Fitting a nanobody to a strand and loop of an N-acetyltransferase

An exposed stretch of protein backbone poses an awkward chemical problem. Its amides and carbonyls are already satisfied by water, so a binder has to offer well-aligned hydrogen bonds in exchange while also accommodating the side chains around them. The site here, on an N-acetyltransferase from Actinomycetota, was such a stretch: a strand running into a loop, with helices nearby.

The target sequence: MDVDVTHRPDRSRFEAEVDGQLAYLDYRRAGDTVVMPHTVVPSEIEGRGVAGELTRTAVAWARDHSLEIDAQCSYVRGWLAEHPDA

The starting nanobody: QVQLVESGGGLVQPGGSLRLSCAASGSFGHIYDMGWYRQAPGEQRESVASMEDDGTPDYADSVKGRFTISRDNAKNTVALQMNSLKPEDTAVYYCHAIAGGKYFDIAYWGQGTQVTVSS

Predicted complex (target, then binder):
């Protein structure tokens, strides 16, 4: 499944639309730390790798901007544990 | 296997009132948020009102003072009292809920109920 992730800095989140369904990973900045508290996926598109693509994109963005990640979302925390070189 | 079932839509005159109701059933985690979205033909779906599990409401500016959201956490229901209805409130209204899943939060949508305010 192709998942195109869009960064919406005006909404402080990363979005992915799949089959007309919107998933997102929200964040907030606190200085040089970015807090990622929620990853939300519509039930219609579970199991298609959407949360993973949202996370990969958000983590890459944070690294490119030298931000520390506070992974309050358990999915993001688990993703980081499984991708230690990210 | 979560279902959101809406009721209470219909046809009403301008200035009238309707009460929408939605019940969540099935096997789901903690419901953090319940609320209502609406979509008119040719427009994007927009948030109308939502309520967190602690009772904190949030309303779209266009409905403040006219619509009241309420939630019964024990029954997993949400209701929307719509007063002073206007033709521009005409839309399909969708119940929406966000609940915890195994790996991430899951958004659920109802099938929608039509609200028509005749001009």
């Amino acid at each position: 499944m192709d998942v195109d992730v869009t960064h919406r800095p005006d909404r402080s989140r990363f979005e992915a639309e799949v089959d007309g369904q919107l998933a997102y990973l929200d964040y907030r900045r606190a200085g040089d730390t970015v807090v990622m508290p929620h990853t939300v996926v519509p039930s219609e598109i579970e199991g298609r790798g959407v949360a993973g693509e949202l996370t990969r994109t958000a983590v890459a963005w944070a690294r490119d901007h030298s931000l520390e990640i506070d992974a309050q979302c358990s999915y993001v925390r688990g993703w980081l544990a499984e991708h230690p070189d990210a | 296997q979560v279902q959101l079932v809406e009721s209470g839509g219909g046809l009403v005159q301008p200035g009238g009132s309707l009460r929408l109701s939605c019940a969540a059933s099935g096997s789901f985690g903690h419901i953090y948020d319940m609320g209502w979205y609406r979509q008119a033909p040719g427009e994007q779906r927009e948030s109308v009102a939502s309520m967190e599990d602690d009772g904190t409401p949030d309303y779209a500016d266009s409905v403040k003072g006219r619509f009241t959201i309420s939630r019964d956490n024990a029954k997993n229901t949400v209701a929307l009292q719509m007063n002073s209805l206007k033709p521009e409130d005409t839309a399909v209204y969708y119940c929406h809920a966000i609940a915890g899943g195994k790996y991430f939060d899951i958004a659920y949508w109802g099938q929608g109920t039509q609200v028509t305010v005749s001009s």

All structures and outcomes here are model predictions, untested at the bench. Residues are numbered sequentially along each chain, not by an antibody scheme.

The starting nanobody engaged through CDR3. Its D105 and A107 paired backbone to backbone with target T39, V41 and S43, while its F104 sat among target T39, V41, A51 and Y75. A script chose the mutations, and each design was compared with the best so far, called the reference.

Taken together, I98P+Y103L+Y108T appeared to disfavor binding strongly. These CDR3 residues had touched target V40, Y75 and S43, respectively, and the mutant could not be placed reliably. Proline removes a backbone hydrogen-bond donor and the other substitutions remove aromatic rings, so any of them might have been responsible.

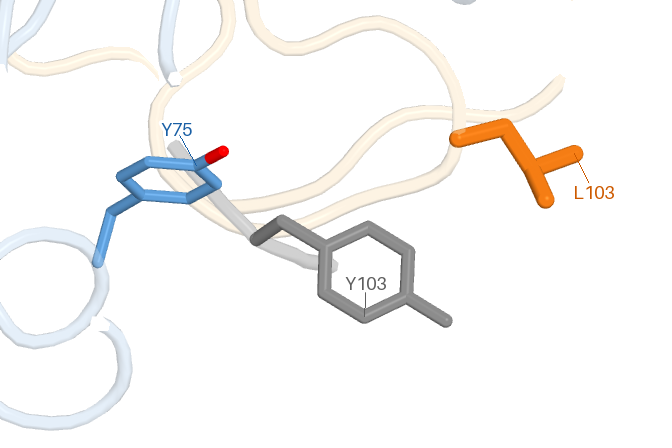
Y103L beside target Y75, with the variant laid onto the earlier pose, the old side chain in gray, the new one in orange and target residues in blue. The close-ups each come from a single predicted structure, whose polar contacts are dashed; the text goes by what most predictions agree on, which may be fewer bonds.

Bearing Y32W+D105K+A107G, the binder was predicted to bind much less strongly, and its position became uncertain. Y32, in CDR1, had made no lasting contact, but D105 and A107 had supplied the backbone pairing. Reversing the charge beside target V40 may have disturbed that arrangement, though the mutations were not separated.

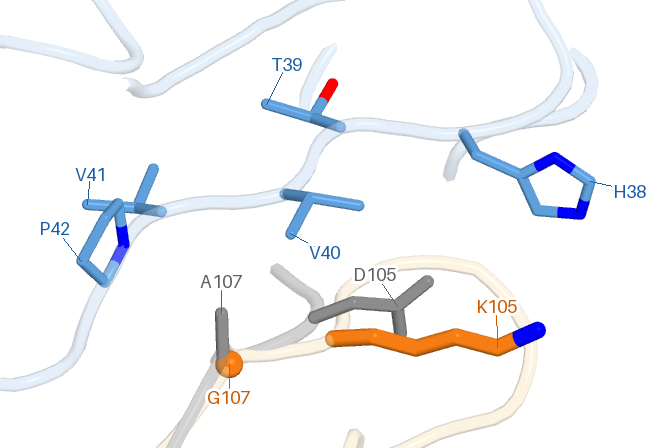
D105K and A107G along target H38 through P42.

Checked in silico, A107Y+Y108W looked like a major downgrade, with no dependable binding geometry. A107 had hydrogen-bonded to the backbone of target V41 and S43, and Y108 had rested on target S43. Larger rings at such close quarters plausibly crowded the chains apart.

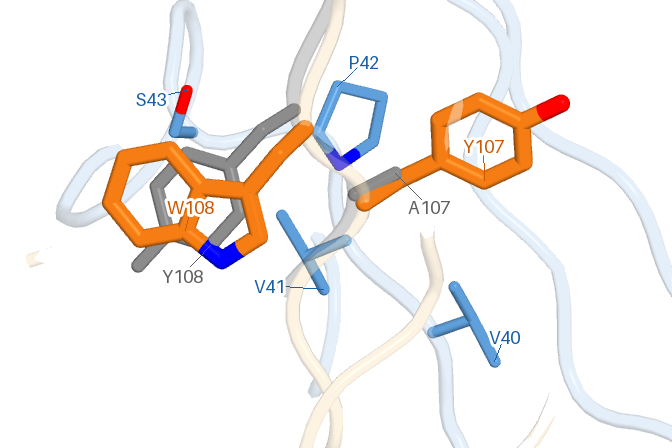
A107Y and Y108W beside target V40 through S43.

For the binder carrying I98F+I106S, predicted association was heavily disfavored relative to the reference. I98 had leaned on target V40, and I106 on target S43 and E46. The new placement was unresolved, but a rigid ring might have fitted the first spot poorly, and serine offers little nonpolar surface for the second.

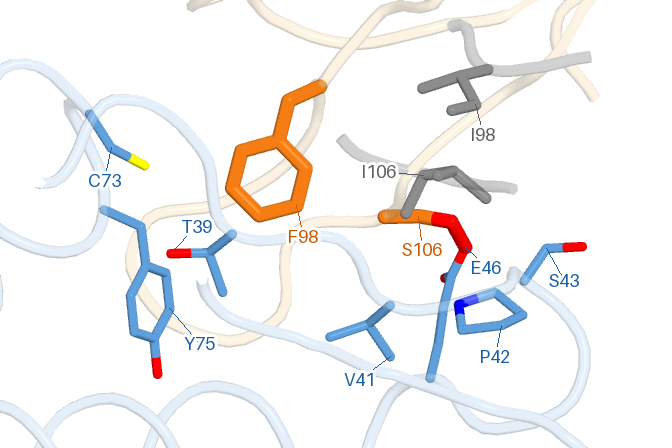
I106S and I98F with target V41, S43 and E46 among the surrounding residues.

When D105M+I106M+A107V was modeled, it appeared to impair binding severely. This replaced the whole segment lying along the target strand and loop, and no convincing complex emerged. Valine's branching next to the paired backbone was one possible cause, and the loss of isoleucine's compact shape another.

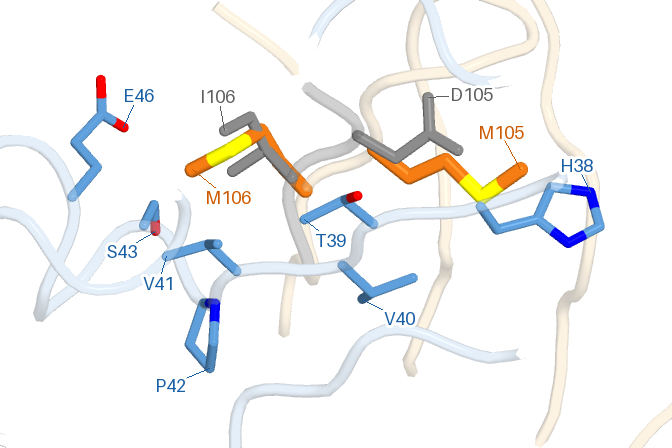
I106M and D105M along target H38 through S43 and E46.

With Y103F+D105S, the predicted interaction suffered badly. The binder lost a hydroxyl from the ring touching target Y75 and a carboxylate beside target V40, and could no longer be positioned with confidence. The old contacts did not explain so large an effect from such modest changes.

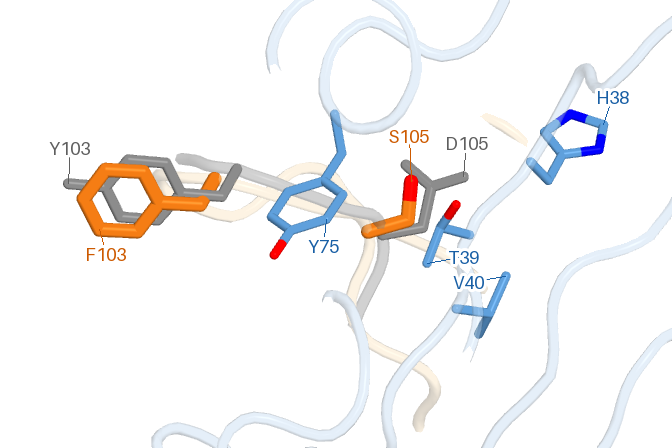
D105S and Y103F near target H38, T39, V40 and Y75.

As a set, Y32W+A99V+F104Y appeared to favor binding strongly, and this design became the reference. Y104 kept phenylalanine's contacts with target T39, V41, A51 and Y75, and now also touched and hydrogen-bonded to target E46. Tyrosine plausibly suited a largely nonpolar pocket with a carboxylate at its rim. Positions 32 and 99 made no persistent target contact before or after, though they may have helped by shaping the loops.

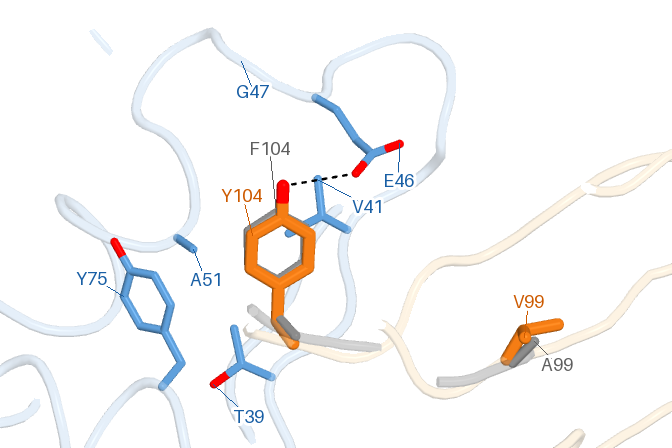
F104Y and A99V with target T39, V41, E46, A51 and Y75.

Bearing Y104R+A107V+Y108F, the binder was expected to bind far more weakly, and no clear docking arrangement remained. Arginine could in principle pair with target E46, but would put a charge where the ring had met target V41 and A51. The design also placed valine in the backbone pairing again and removed a hydroxyl from the residue on target S43.

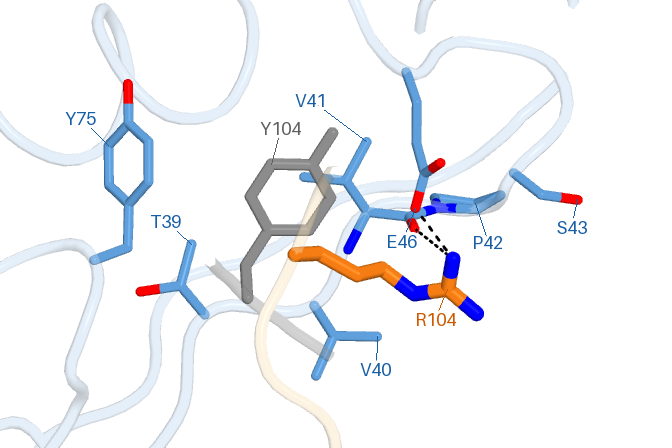
Y104R near target T39, V41, E46 and Y75.

In silico, Y104S+I106L+A107S looked like a steep downgrade, leaving the complex poorly defined. Serine at 104 kept a hydroxyl but was probably too short to fill the pocket or reach target E46. The subtler changes at 106 and 107, both next to target S43, could also have contributed.

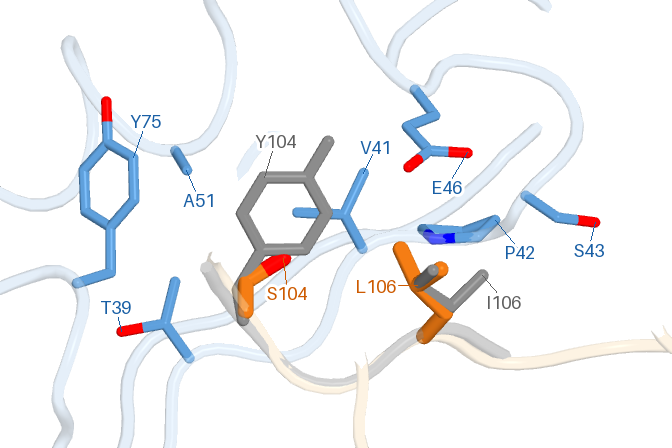
Y104S and I106L with target T39, V41, S43, E46, A51 and Y75.

For the binder carrying G29S+G100D, computed association was favored over the reference, and both mutations were kept. Neither position, in CDR1 and CDR3 respectively, held a steady target contact before or after, so contacts did not explain the gain. Replacing glycines may have restrained the loops.

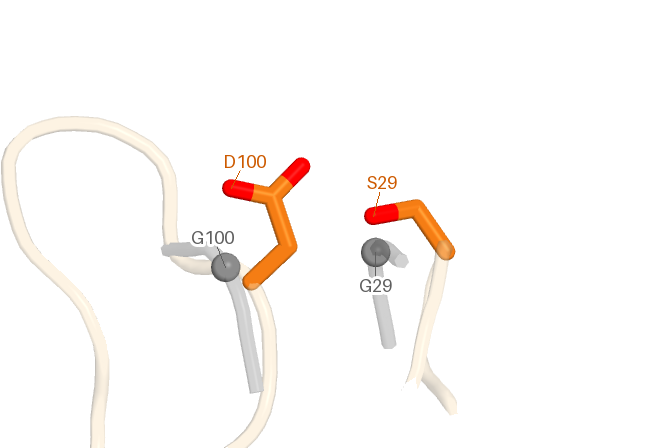
G29S and G100D, with no target residue close enough to be drawn.

Modeling D33I+D105M+A107G suggested enhanced binding, and this became the new reference. M105 preserved the backbone bonds to target T39 and V41 and the contact with V40, while reaching target H38 as well. G107 retained the bonds to target V41 and S43. Binder W32 now also met target H38, and framework W109 hydrogen-bonded to target Q21, although I33, like D33, made no lasting contact. A flexible nonpolar chain beside a minimal residue may have let the binder settle closer. Both M105 and G107 had appeared in earlier designs that scored poorly, so their companions evidently mattered.

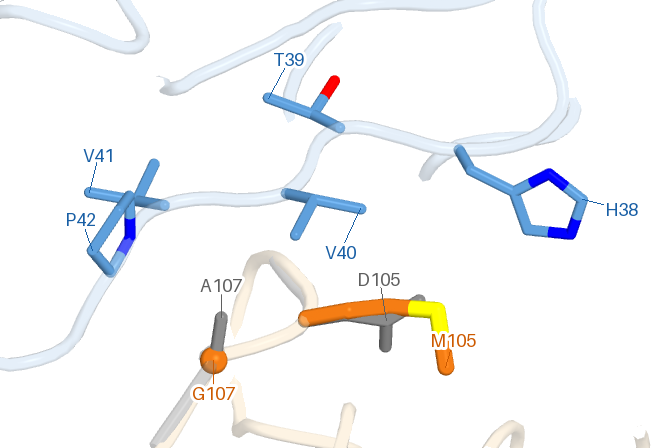
D105M and A107G along target H38 through P42.

With I98R+G107N, the modeled interaction suffered greatly, and the binder found no reliable placement. Arginine brought a charge to the nonpolar contact with target V40, while asparagine added bulk where the backbones met. Either could have upset the fit.

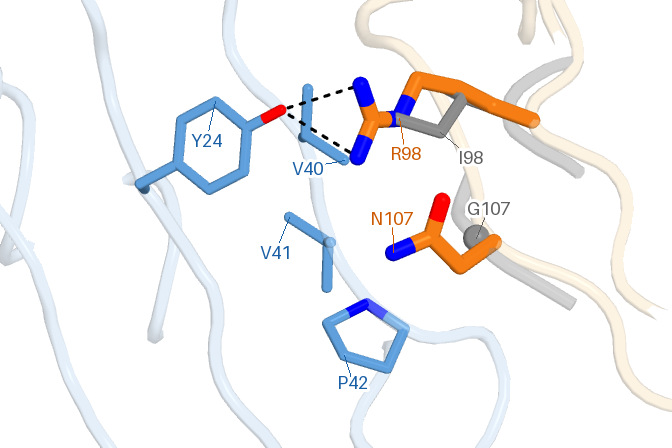
G107N and I98R near target Y24, V40, V41 and P42.

In combination, Y104D+G107L+Y108R appeared to disfavor binding sharply, and the geometry was left uncertain. Aspartate replaced the pocket's ring with a negative charge near target E46, a likely repulsion. Leucine may have crowded the backbone pairing, and arginine removed the ring resting on target S43.

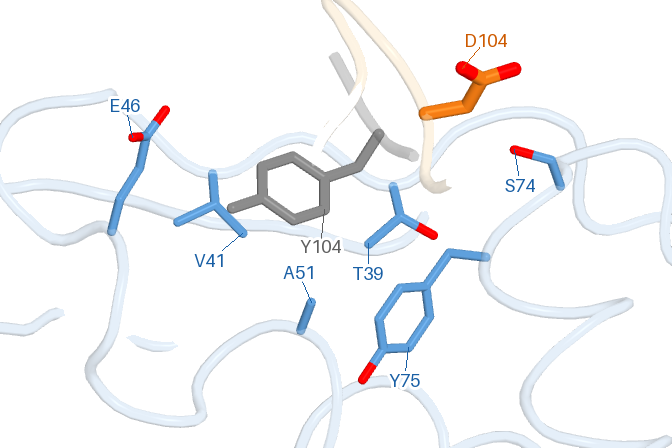
Y104D among target T39, V41, E46, A51 and Y75.

Bearing W32L+I106H, the binder was predicted to hold the target much less tightly, without a trustworthy orientation. Leucine offered less surface than the tryptophan that had touched target H38. Histidine, flatter and more polar than isoleucine, may have fitted poorly against target S43 and E46.

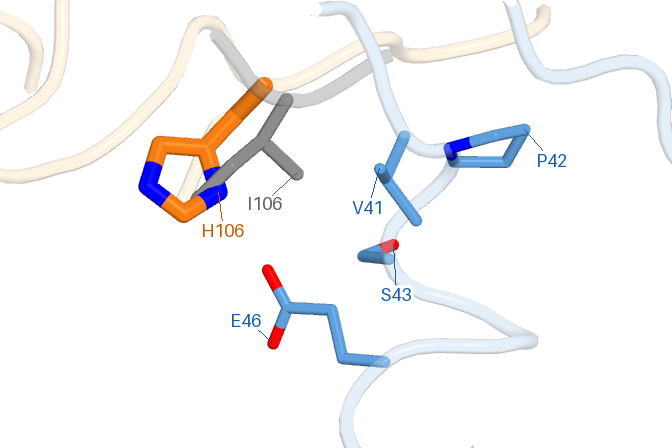
I106H beside target V41, P42, S43 and E46.

Checked computationally, I98Y+M105F looked like a large downgrade, and the binder moved to a different position. Y98 left target V40 for A30, V35 and D70, hydrogen-bonding to D70. F105 gave up the pairing with target T39 and V41, instead touching target R28 and A30 and bonding to the backbone of target R29. The rings may have been too bulky to share the space around target V40, and the new contacts apparently did not compensate.

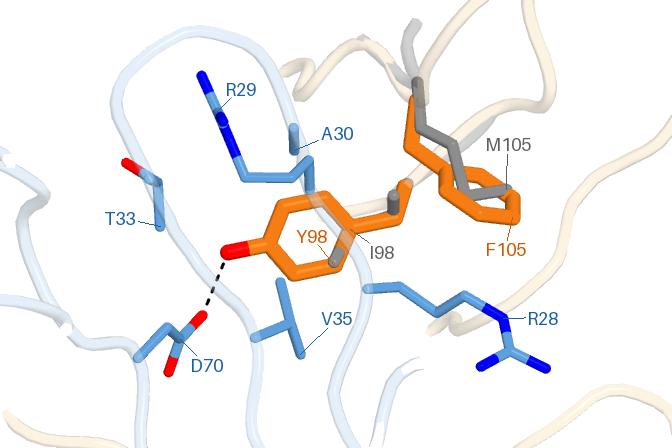
M105F and I98Y near target R28, R29, A30, V35 and D70, with the old binder laid onto the new pose.

For the binder carrying P57T+M105D+G107A, predicted association fell far below the reference. Restoring aspartate and alanine preserved the backbone bonds, but target H38 lost its contacts with binder residues 105 and 32, and the bond from binder W109 to target Q21 disappeared. This supported a joint role for M105 and G107, although P57T in CDR2, which made no stable contact, could have acted indirectly.

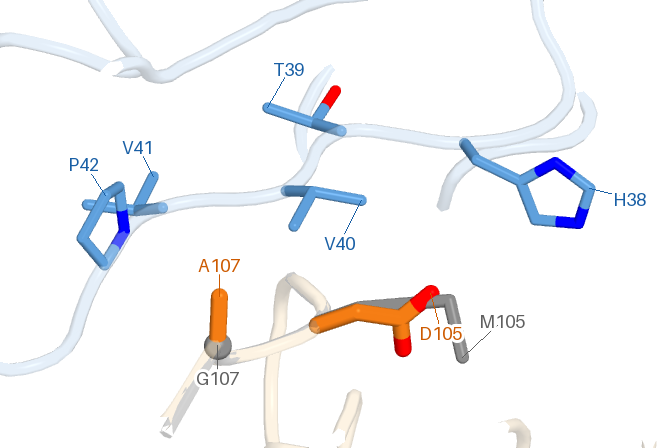
M105D and G107A along target H38 through P42.

Modeled together, I98L+Y103M appeared to impair binding substantially. L98 still touched target V40. In the reference, Y103 made backbone hydrogen bonds to target S74 and Y75; M103 kept the Y75 bond and lay against that residue, but lost the S74 bond. Binder M105 also slipped off target H38, and binder W109 lost target Q21, suggesting that a small shift had spread across the interface.

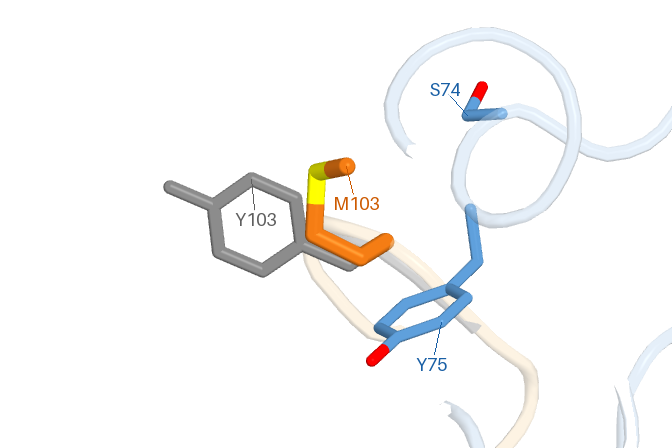
Y103M beside target S74 and Y75.

The best design overall carried G29S+Y32W+D33I+A99V+G100D+F104Y+D105M+A107G. It was predicted to bind far better than the start, with a confidently modeled interface.

Its sequence: QVQLVESGGGLVQPGGSLRLSCAASGSFSHIWIMGWYRQAPGEQRESVASMEDDGTPDYADSVKGRFTISRDNAKNTVALQMNSLKPEDTAVYYCHAIVDGKYYMIGYWGQGTQVTVSS

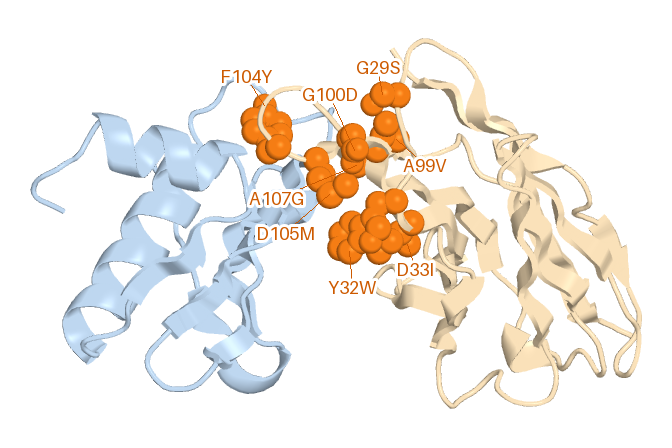
The final complex, with the target in pale blue, the binder in pale orange and side chains that differ from the start as orange spheres.

For this target, the predictions favored a CDR3 whose residues 105 and 107 paired with the backbone of target T39, V41 and S43. They favored tyrosine at 104, filling the adjacent pocket and bonding to target E46, and methionine at 105, spanning target H38 and V40, together with glycine at 107. Around that core, the preferred binder kept isoleucines at 98 and 106, tyrosines at 103 and 108, W32 against target H38 and W109 bonded to target Q21. Because mutations always came in groups, these preferences remained inferences. The choices to avoid, by the same predictions, were small or charged residues at 104, anything larger than alanine at 107, and rings or a positive charge crowding target V40 from 98 or 105.